The binder covers a mostly helical surface, studded with lysines and hydrophobic side chains, on a DUF1018 domain-containing protein from Epsilonproteobacteria. It is a nanobody (VHH), numbered here sequentially along its chain, as is the target.

Target sequence: MKKNNQALDKYSILIKQILALYYSGCYINNKELQKLAKNIGIETDLTDRETMFKKILTVAIKEQKEVKFFKEISKLLKQRFDEYAKLANDYPNSNQIIKEWMHKLKSTDLLIKQRVAQSLKGRYE

Starting nanobody: EVQLVESGGGLVQPGGSLRLSCTTSTSLLDIFLMGWYRQAPGKQRELVASIDVKGVTDYADSMKGRFTISRDNARNTVFLEMNNLTTEDTAVYYCNAHMWGPDGGIASYWGQGTQVTVSS

This is the structural model for those sequences.
Amino acid sequence: MKKNNQALDKYSILIKQILALYYSGCYINNKELQKLAKNIGIETDLTDRETMFKKILTVAIKEQKEVKFFKEISKLLKQRFDEYAKLANDYPNSNQIIKEWMHKLKSTDLLIKQRVAQSLKGRYE
Amino acid sequence: EVQLVESGGGLVQPGGSLRLSCTTSTSLLDIFLMGWYRQAPGKQRELVASIDVKGVTDYADSMKGRFTISRDNARNTVFLEMNNLTTEDTAVYYCNAHMWGPDGGIASYWGQGTQVTVSS
């Protein structure tokens, strides 16, 4: 348990931001998490979303698949962003909450990319 | 596949200035980290400056504030402003970008390079 907590510590801010999507129309549900894990060869049971996410990320770190996992998340965020962009166009007079959700998706995706950039700087210095 | 096109190199006298440009075929918001590297004849390629997707910059210590990296997301372009140039800055300058690769990892792309020559 202590080793799992230490492995997740470097992603703690990112974990919080991805899980905070739960309080918006942008959240990633547990079936979607299961599919994301399966796409990178990780099997998981359907449980509560926070437990699933942390377990999947722990296995991904152990198997050196965390970059692939974050890529799958980034793809889903972009797909969701595009879906909401279309919805916002359909309802131009009443789309402020949708635009707020689009902003959260974009901000979360940028945080993923910045976290990867930080690891790249350490890799080639 | 992403293309990086450098421009702005050339011949300049010592003490002069140049601005290099690197234009990408994709949105800079999809690129995690861009950088300028240089390689002088007979020397190893070295980092000059880098800028991440949120605009955080890093510089090699040897550039000592003479060089400035910046980005223009609207034009998909990253710049390197080079001031107070010396003959030691003569090199081919390369633009580099890191982003998601097709195989589920990180891909690195390089431009063809632009020559900077500092000579009297």

All structures and binding changes below are computed predictions, unconfirmed by measurement. Every substitution is in the binder. Each mutant is built from, and compared with, the reference: the best design so far, initially the starting nanobody.

Problem. In CDR1, the backbone of L29 hydrogen-bonds to target K113, and L33 rests on target A117 and K121. Does L29→E/L33→Y bring stronger predicted binding?

Solution. Yes, stronger binding is predicted, and this mutant becomes the reference. E29 keeps the backbone bond and adds a salt bridge to target K106, while Y33 covers the same residues as the leucine. The charge pair is a plausible cause, though neither substitution is tested alone.

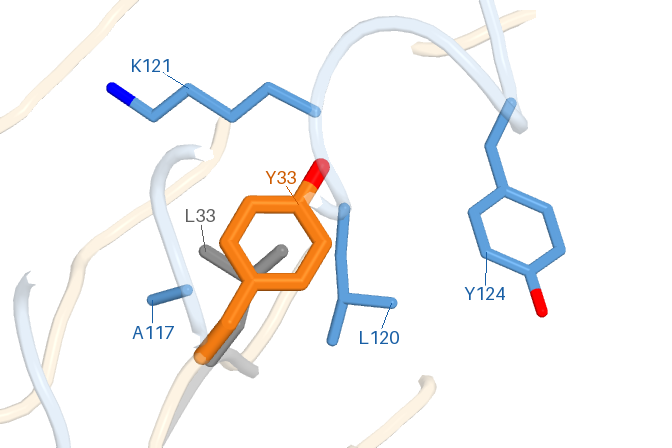
L33→Y beside target A117, L120, K121 and Y124, with the old side chain gray, the new one orange and target residues blue. Here and below, any dashes link polar atoms that lie close in one sampled model; the text counts only contacts that most of the models share.

Problem. D52 in CDR2 hydrogen-bonds to target Q114, and G104 in CDR3 grazes target V67, K68 and K71. Briefly, what does D52→L/G104→K do to predicted binding?

Solution. It impairs it greatly, and the reference stands. No reliable pose emerges. Leucine cannot make the aspartate's hydrogen bond, and the new lysine may be repelled by the target's lysines.

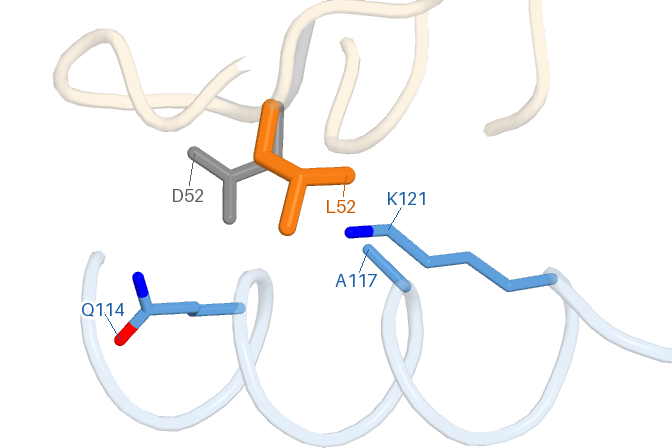
D52→L overlaid on the reference pose, near target Q114, A117 and K121.

Problem. V56 in CDR2 brushes target Q114, and S108 in CDR3 has no lasting target contact. Is the V56→R/S108→A mutant's predicted binding stronger or weaker?

Solution. Much weaker, so both substitutions are dropped. The model cannot place this mutant with confidence. Arginine may suit a positively charged surface poorly, but the old contacts do not explain so large a loss.

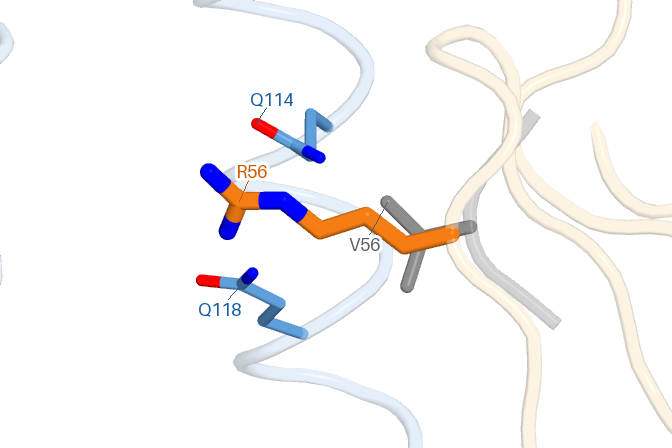
V56→R near target Q114 and Q118.

Problem. F32 in CDR1 lies against target K113, V116 and A117. Does F32→L strengthen predicted binding?

Solution. Yes, and the mutant becomes the reference. L32 keeps target K113 and V116 but lets go of A117. Binder E29 now touches target L110, and binder W100 gains target K113 while losing V67. This lone substitution earns the credit, perhaps because a smaller hydrophobic side chain lets its neighbors settle against the helix.

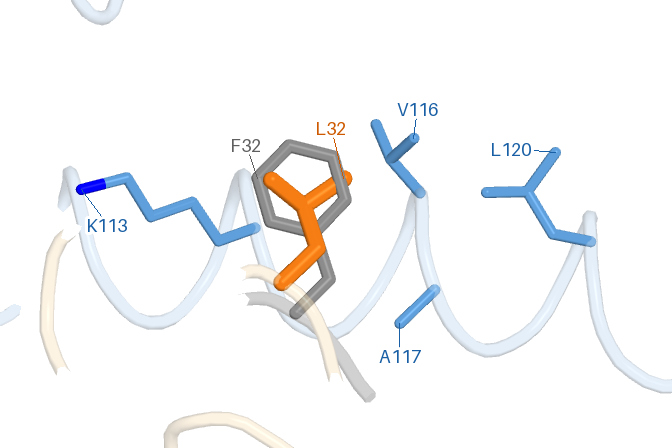
F32→L beside target K113, V116, A117 and L120.

Problem. E29 pairs with target K106 and touches L110, while K54 in CDR2 lies along target L110 and Q114. In brief, how does E29→S/K54→A affect predicted binding?

Solution. It impairs it, and the reference stays. S29 retains only the backbone bond to target K113, although A54 still reaches target L110 and Q114. Binder D30 also loses its salt bridge to target K113, and binder L32 and D52 lose some packing. The missing charge pairs probably contribute.

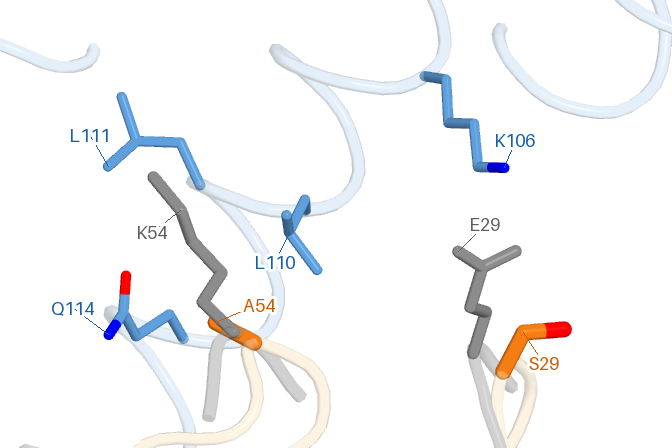
K54→A and E29→S near target K106, L110, L111 and Q114.

Problem. In CDR3, the backbone of G101 hydrogen-bonds to target K71, and I106 sits against target V67 and L120. Which word fits the predicted binding of G101→R/I106→Y, stronger or weaker?

Solution. Weaker, by a wide margin, and the mutant is discarded. No trustworthy pose is found. Arginine would bring positive charge beside target K71 and restrict a flexible backbone, while tyrosine may be too large for the isoleucine's place.

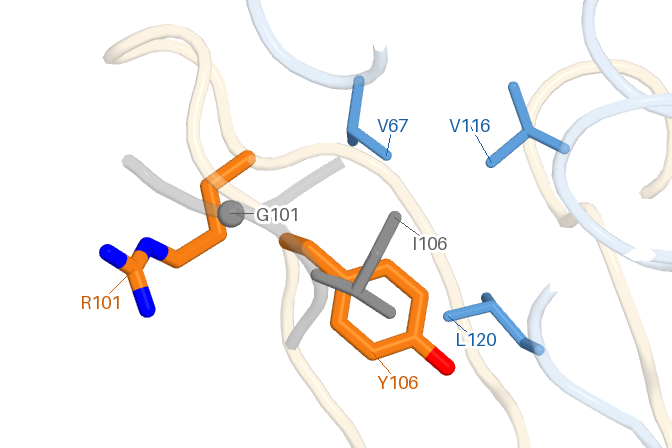
I106→Y and G101→R overlaid on the reference pose, with target V67, V116 and L120.

Problem. E29 bridges to target K106, Y33 covers target A117, L120 and K121, and V53 in CDR2 meets target L110, K113 and Q114. Does E29→S/Y33→L/V53→F give stronger predicted binding?

Solution. No, predicted binding weakens sharply, and the reference is unchanged. The pose becomes uncertain. A lost salt bridge, a lost aromatic ring and crowding at position 53 could each contribute.

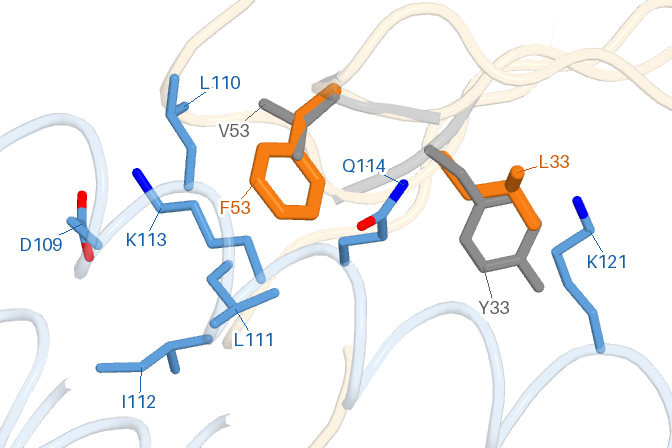
V53→F and Y33→L overlaid on the reference pose, near target L110, K113, Q114 and K121.

Problem. Y33 rests on target A117, L120 and K121, and K54 on target L110 and Q114. Briefly, what is the predicted effect of Y33→F/K54→L on binding?

Solution. It improves it, making this the new reference. F33 stays on target A117 and L120, L54 adds target L111, and binder D52 gains a hydrogen bond to target Q118. Leucine likely suits the neighboring target leucines better than lysine does, though removing the tyrosine hydroxyl may also help.

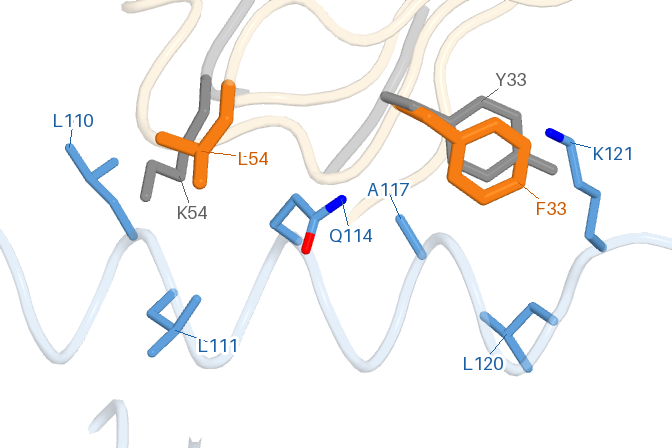
Y33→F and K54→L among target L110, L111, Q114, A117, L120 and K121.

Problem. S50 in CDR2 and G105 in CDR3 make no steady target contact, and D103 in CDR3 only skims target K71. Is the predicted binding of S50→R/D103→Y/G105→D stronger or weaker?

Solution. Stronger, and all three substitutions enter the reference. R50 lies against target K121 and hydrogen-bonds to the backbone of target K121 and Y124. D105 meets target V67 and forms a salt bridge with K68, while the backbone of binder G104 bonds to target K71. Y103 finds no stable partner, so the gain probably comes from R50, D105 or both.

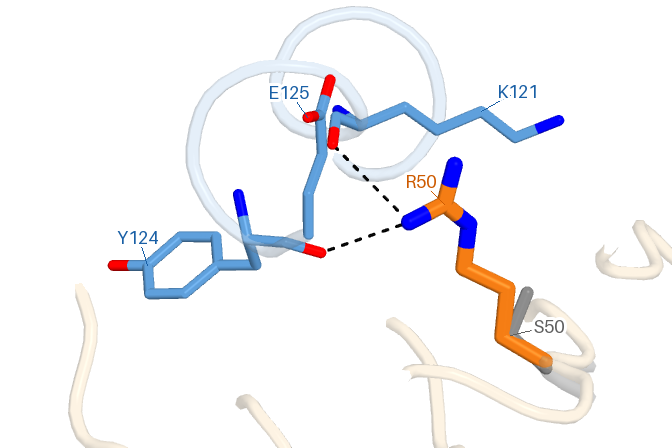
S50→R beside target K121, Y124 and E125.

Problem. L32 nestles against target K113 and V116, and L54 against target L110, L111 and Q114. Does L32→Q/L54→T lead to stronger predicted binding?

Solution. No, predicted binding falls steeply, and both leucines stay. The model settles on no dependable pose. Both replacements are more polar and probably cover these hydrophobic patches poorly.

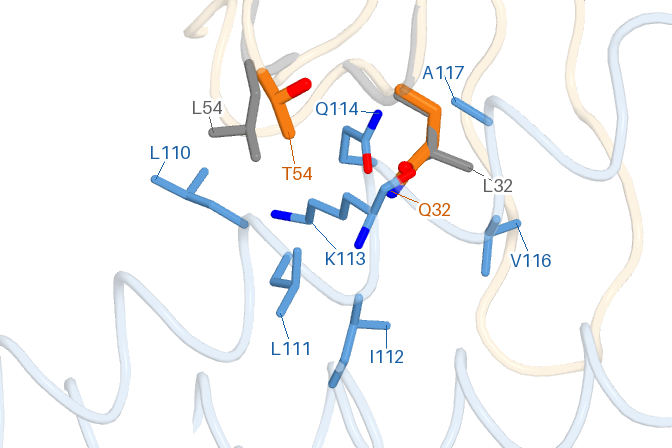
L54→T and L32→Q overlaid on the reference pose, along target L110, L111, K113, Q114 and V116.

Problem. L32 contacts target K113 and V116, while V56 only grazes target Q114 and Q118. In short, what does L32→K/V56→M do to predicted binding?

Solution. It impairs it severely, and the reference holds. The mutant cannot be placed reliably. A lysine facing target K113 and V116 would combine repulsion with a partly buried charge, making it the likelier cause, though M56 is not excluded.

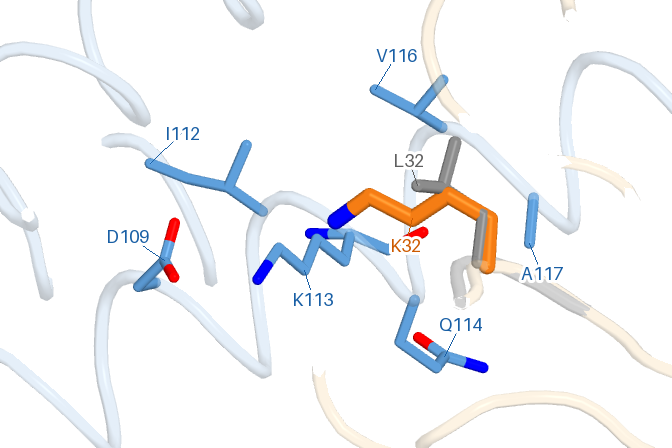
L32→K overlaid on the reference pose, near target I112, K113, V116 and A117.

Problem. E29 pairs with target K106, F33 covers target A117, L120 and Y124, and V56 brushes target Q114 and Q118. Choose for the predicted binding of E29→L/F33→L/V56→R: stronger or weaker?

Solution. Weaker, so the mutant is set aside. L29 touches target L110 but has no salt bridge, and L33 trades target L120 and Y124 for K121. R56 lies on target Q114, near the like-charged R115, so arginine here does not always abolish the pose. Binder R50 gains a salt bridge to target E125, but both it and framework Y37 lose their bonds to the target Y124 backbone. The losses apparently outweigh the gains.

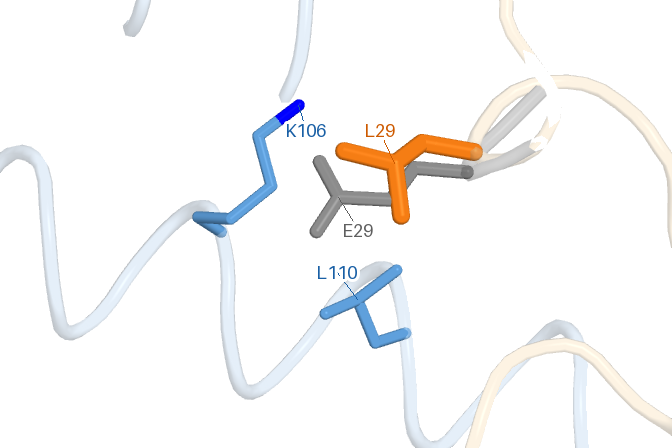
E29→L near target K106 and L110.

Problem. D30 in CDR1 forms a salt bridge with target K113, and D105 forms one with target K68. Does D30→L/D105→G produce stronger predicted binding?

Solution. No, predicted binding weakens, and both aspartates are kept. The nanobody adopts a different pose, with L30 on target Y23, S24 and Y27, and G105 barely reaching target E83. This suggests that one or both salt bridges help hold it at the original site.

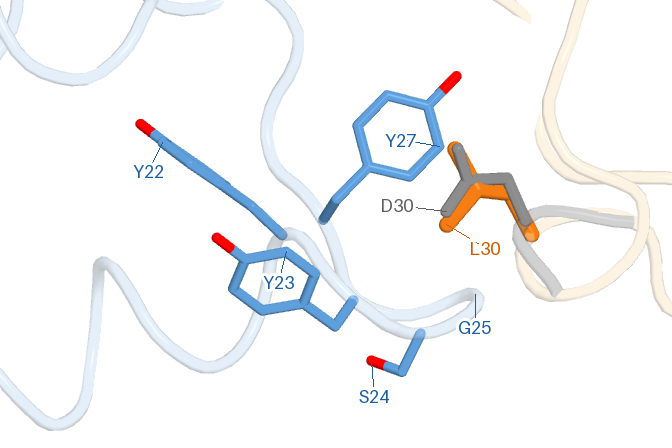
D30→L with the old binder overlaid on the new pose, near target Y22, Y23, S24 and Y27.

Problem. W100 in CDR3 sits among target F70, K71, I112, K113 and V116 and hydrogen-bonds to S74, while I106 meets target V67 and L120. Briefly, how does W100→E/I106→V change predicted binding?

Solution. It impairs it greatly, and the reference remains. No convincing pose survives. Despite the nearby lysines, glutamate probably cannot replace a large ring in a largely hydrophobic pocket, and the shorter valine may add to the loss.

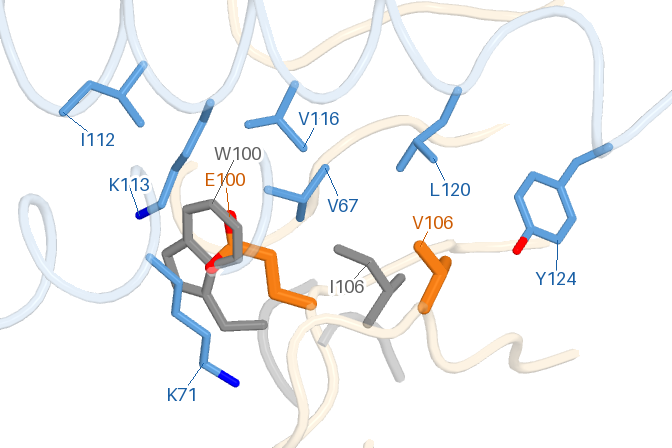
W100→E and I106→V among target V67, K71, I112, V116 and L120.

Problem. L32 lies on target K113 and V116, and D105 lies on target V67 and pairs with K68. Is the L32→I/D105→E mutant's predicted binding stronger or weaker?

Solution. Far weaker, and neither substitution is kept. I32 holds the leucine's contacts and adds target A117, but E105 has no steady partner. Binder R50 loses its bonds to the target backbone, and binder D52 its bond to target Q118. Side-chain length or branching seems to matter here even when the chemistry is conserved.

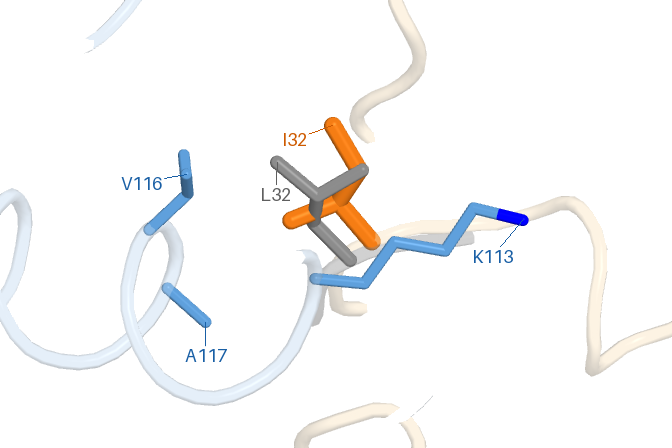
L32→I beside target K113, V116 and A117.

Problem. F33 covers target A117, L120 and Y124, and D58 in CDR2 just reaches target K121. Does F33→L/D58→W bring about stronger predicted binding?

Solution. No, predicted binding weakens, and the reference stays. L33 only skims target A117 and L120, and W58 finds no lasting contact. Binder Y37 and R50 again lose their bonds to the target Y124 backbone, as in the previous F33→L mutant. The ring may help position that end of the target.

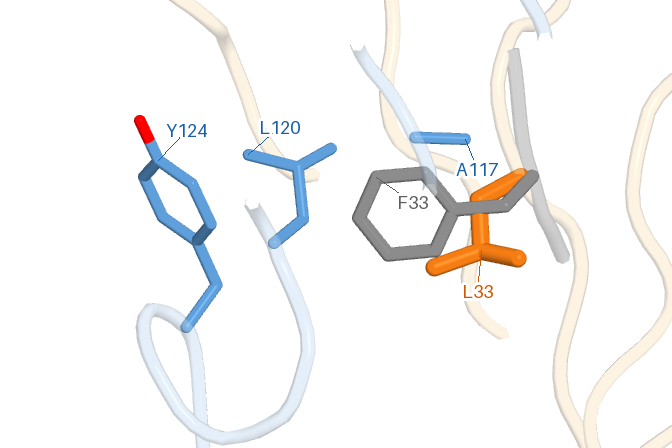
F33→L beside target A117, L120 and Y124.

The best design overall carries L29→E/F32→L/L33→F/S50→R/K54→L/D103→Y/G105→D. It has a confidently modelled interface and is predicted to bind far better than the starting nanobody.

Final nanobody: EVQLVESGGGLVQPGGSLRLSCTTSTSLEDILFMGWYRQAPGKQRELVARIDVLGVTDYADSMKGRFTISRDNARNTVFLEMNNLTTEDTAVYYCNAHMWGPYGDIASYWGQGTQVTVSS

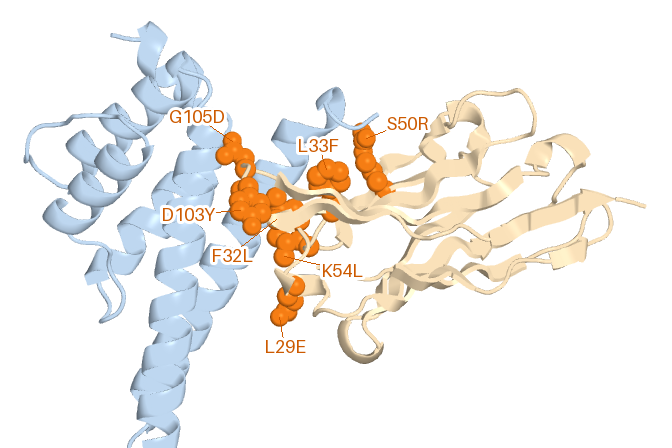
The whole final complex, with the target pale blue, the binder pale orange and side chains that differ from the start shown as orange spheres.

Against this target, the predictions favor a closely fitted hydrophobic core. Binder W100 fills the pocket around target F70, I112 and V116, with I106 on target V67 and L120. Binder position 32 prefers leucine against target K113 and V116, position 33 an aromatic ring over target A117 and L120, and positions 53 and 54 aliphatic side chains near target L110 and L111.

Around that core, they favor acidic binder residues facing target lysines: E29 with K106, D30 with K113 and D105 with K68. Binder D52 hydrogen-bonds to target Q114 and Q118, binder R50 and Y37 hold the target backbone around Y124, and binder G101 and G104 offer their backbones to target K71.

They argue against polar or charged side chains at binder positions 32 and 100, extra bulk at 53 and 106, positive charge at 56, 101 and 104, and removing or lengthening the paired acids. Only F32→L is tested alone, so the other preferences are inferred from combined substitutions and modelled contacts.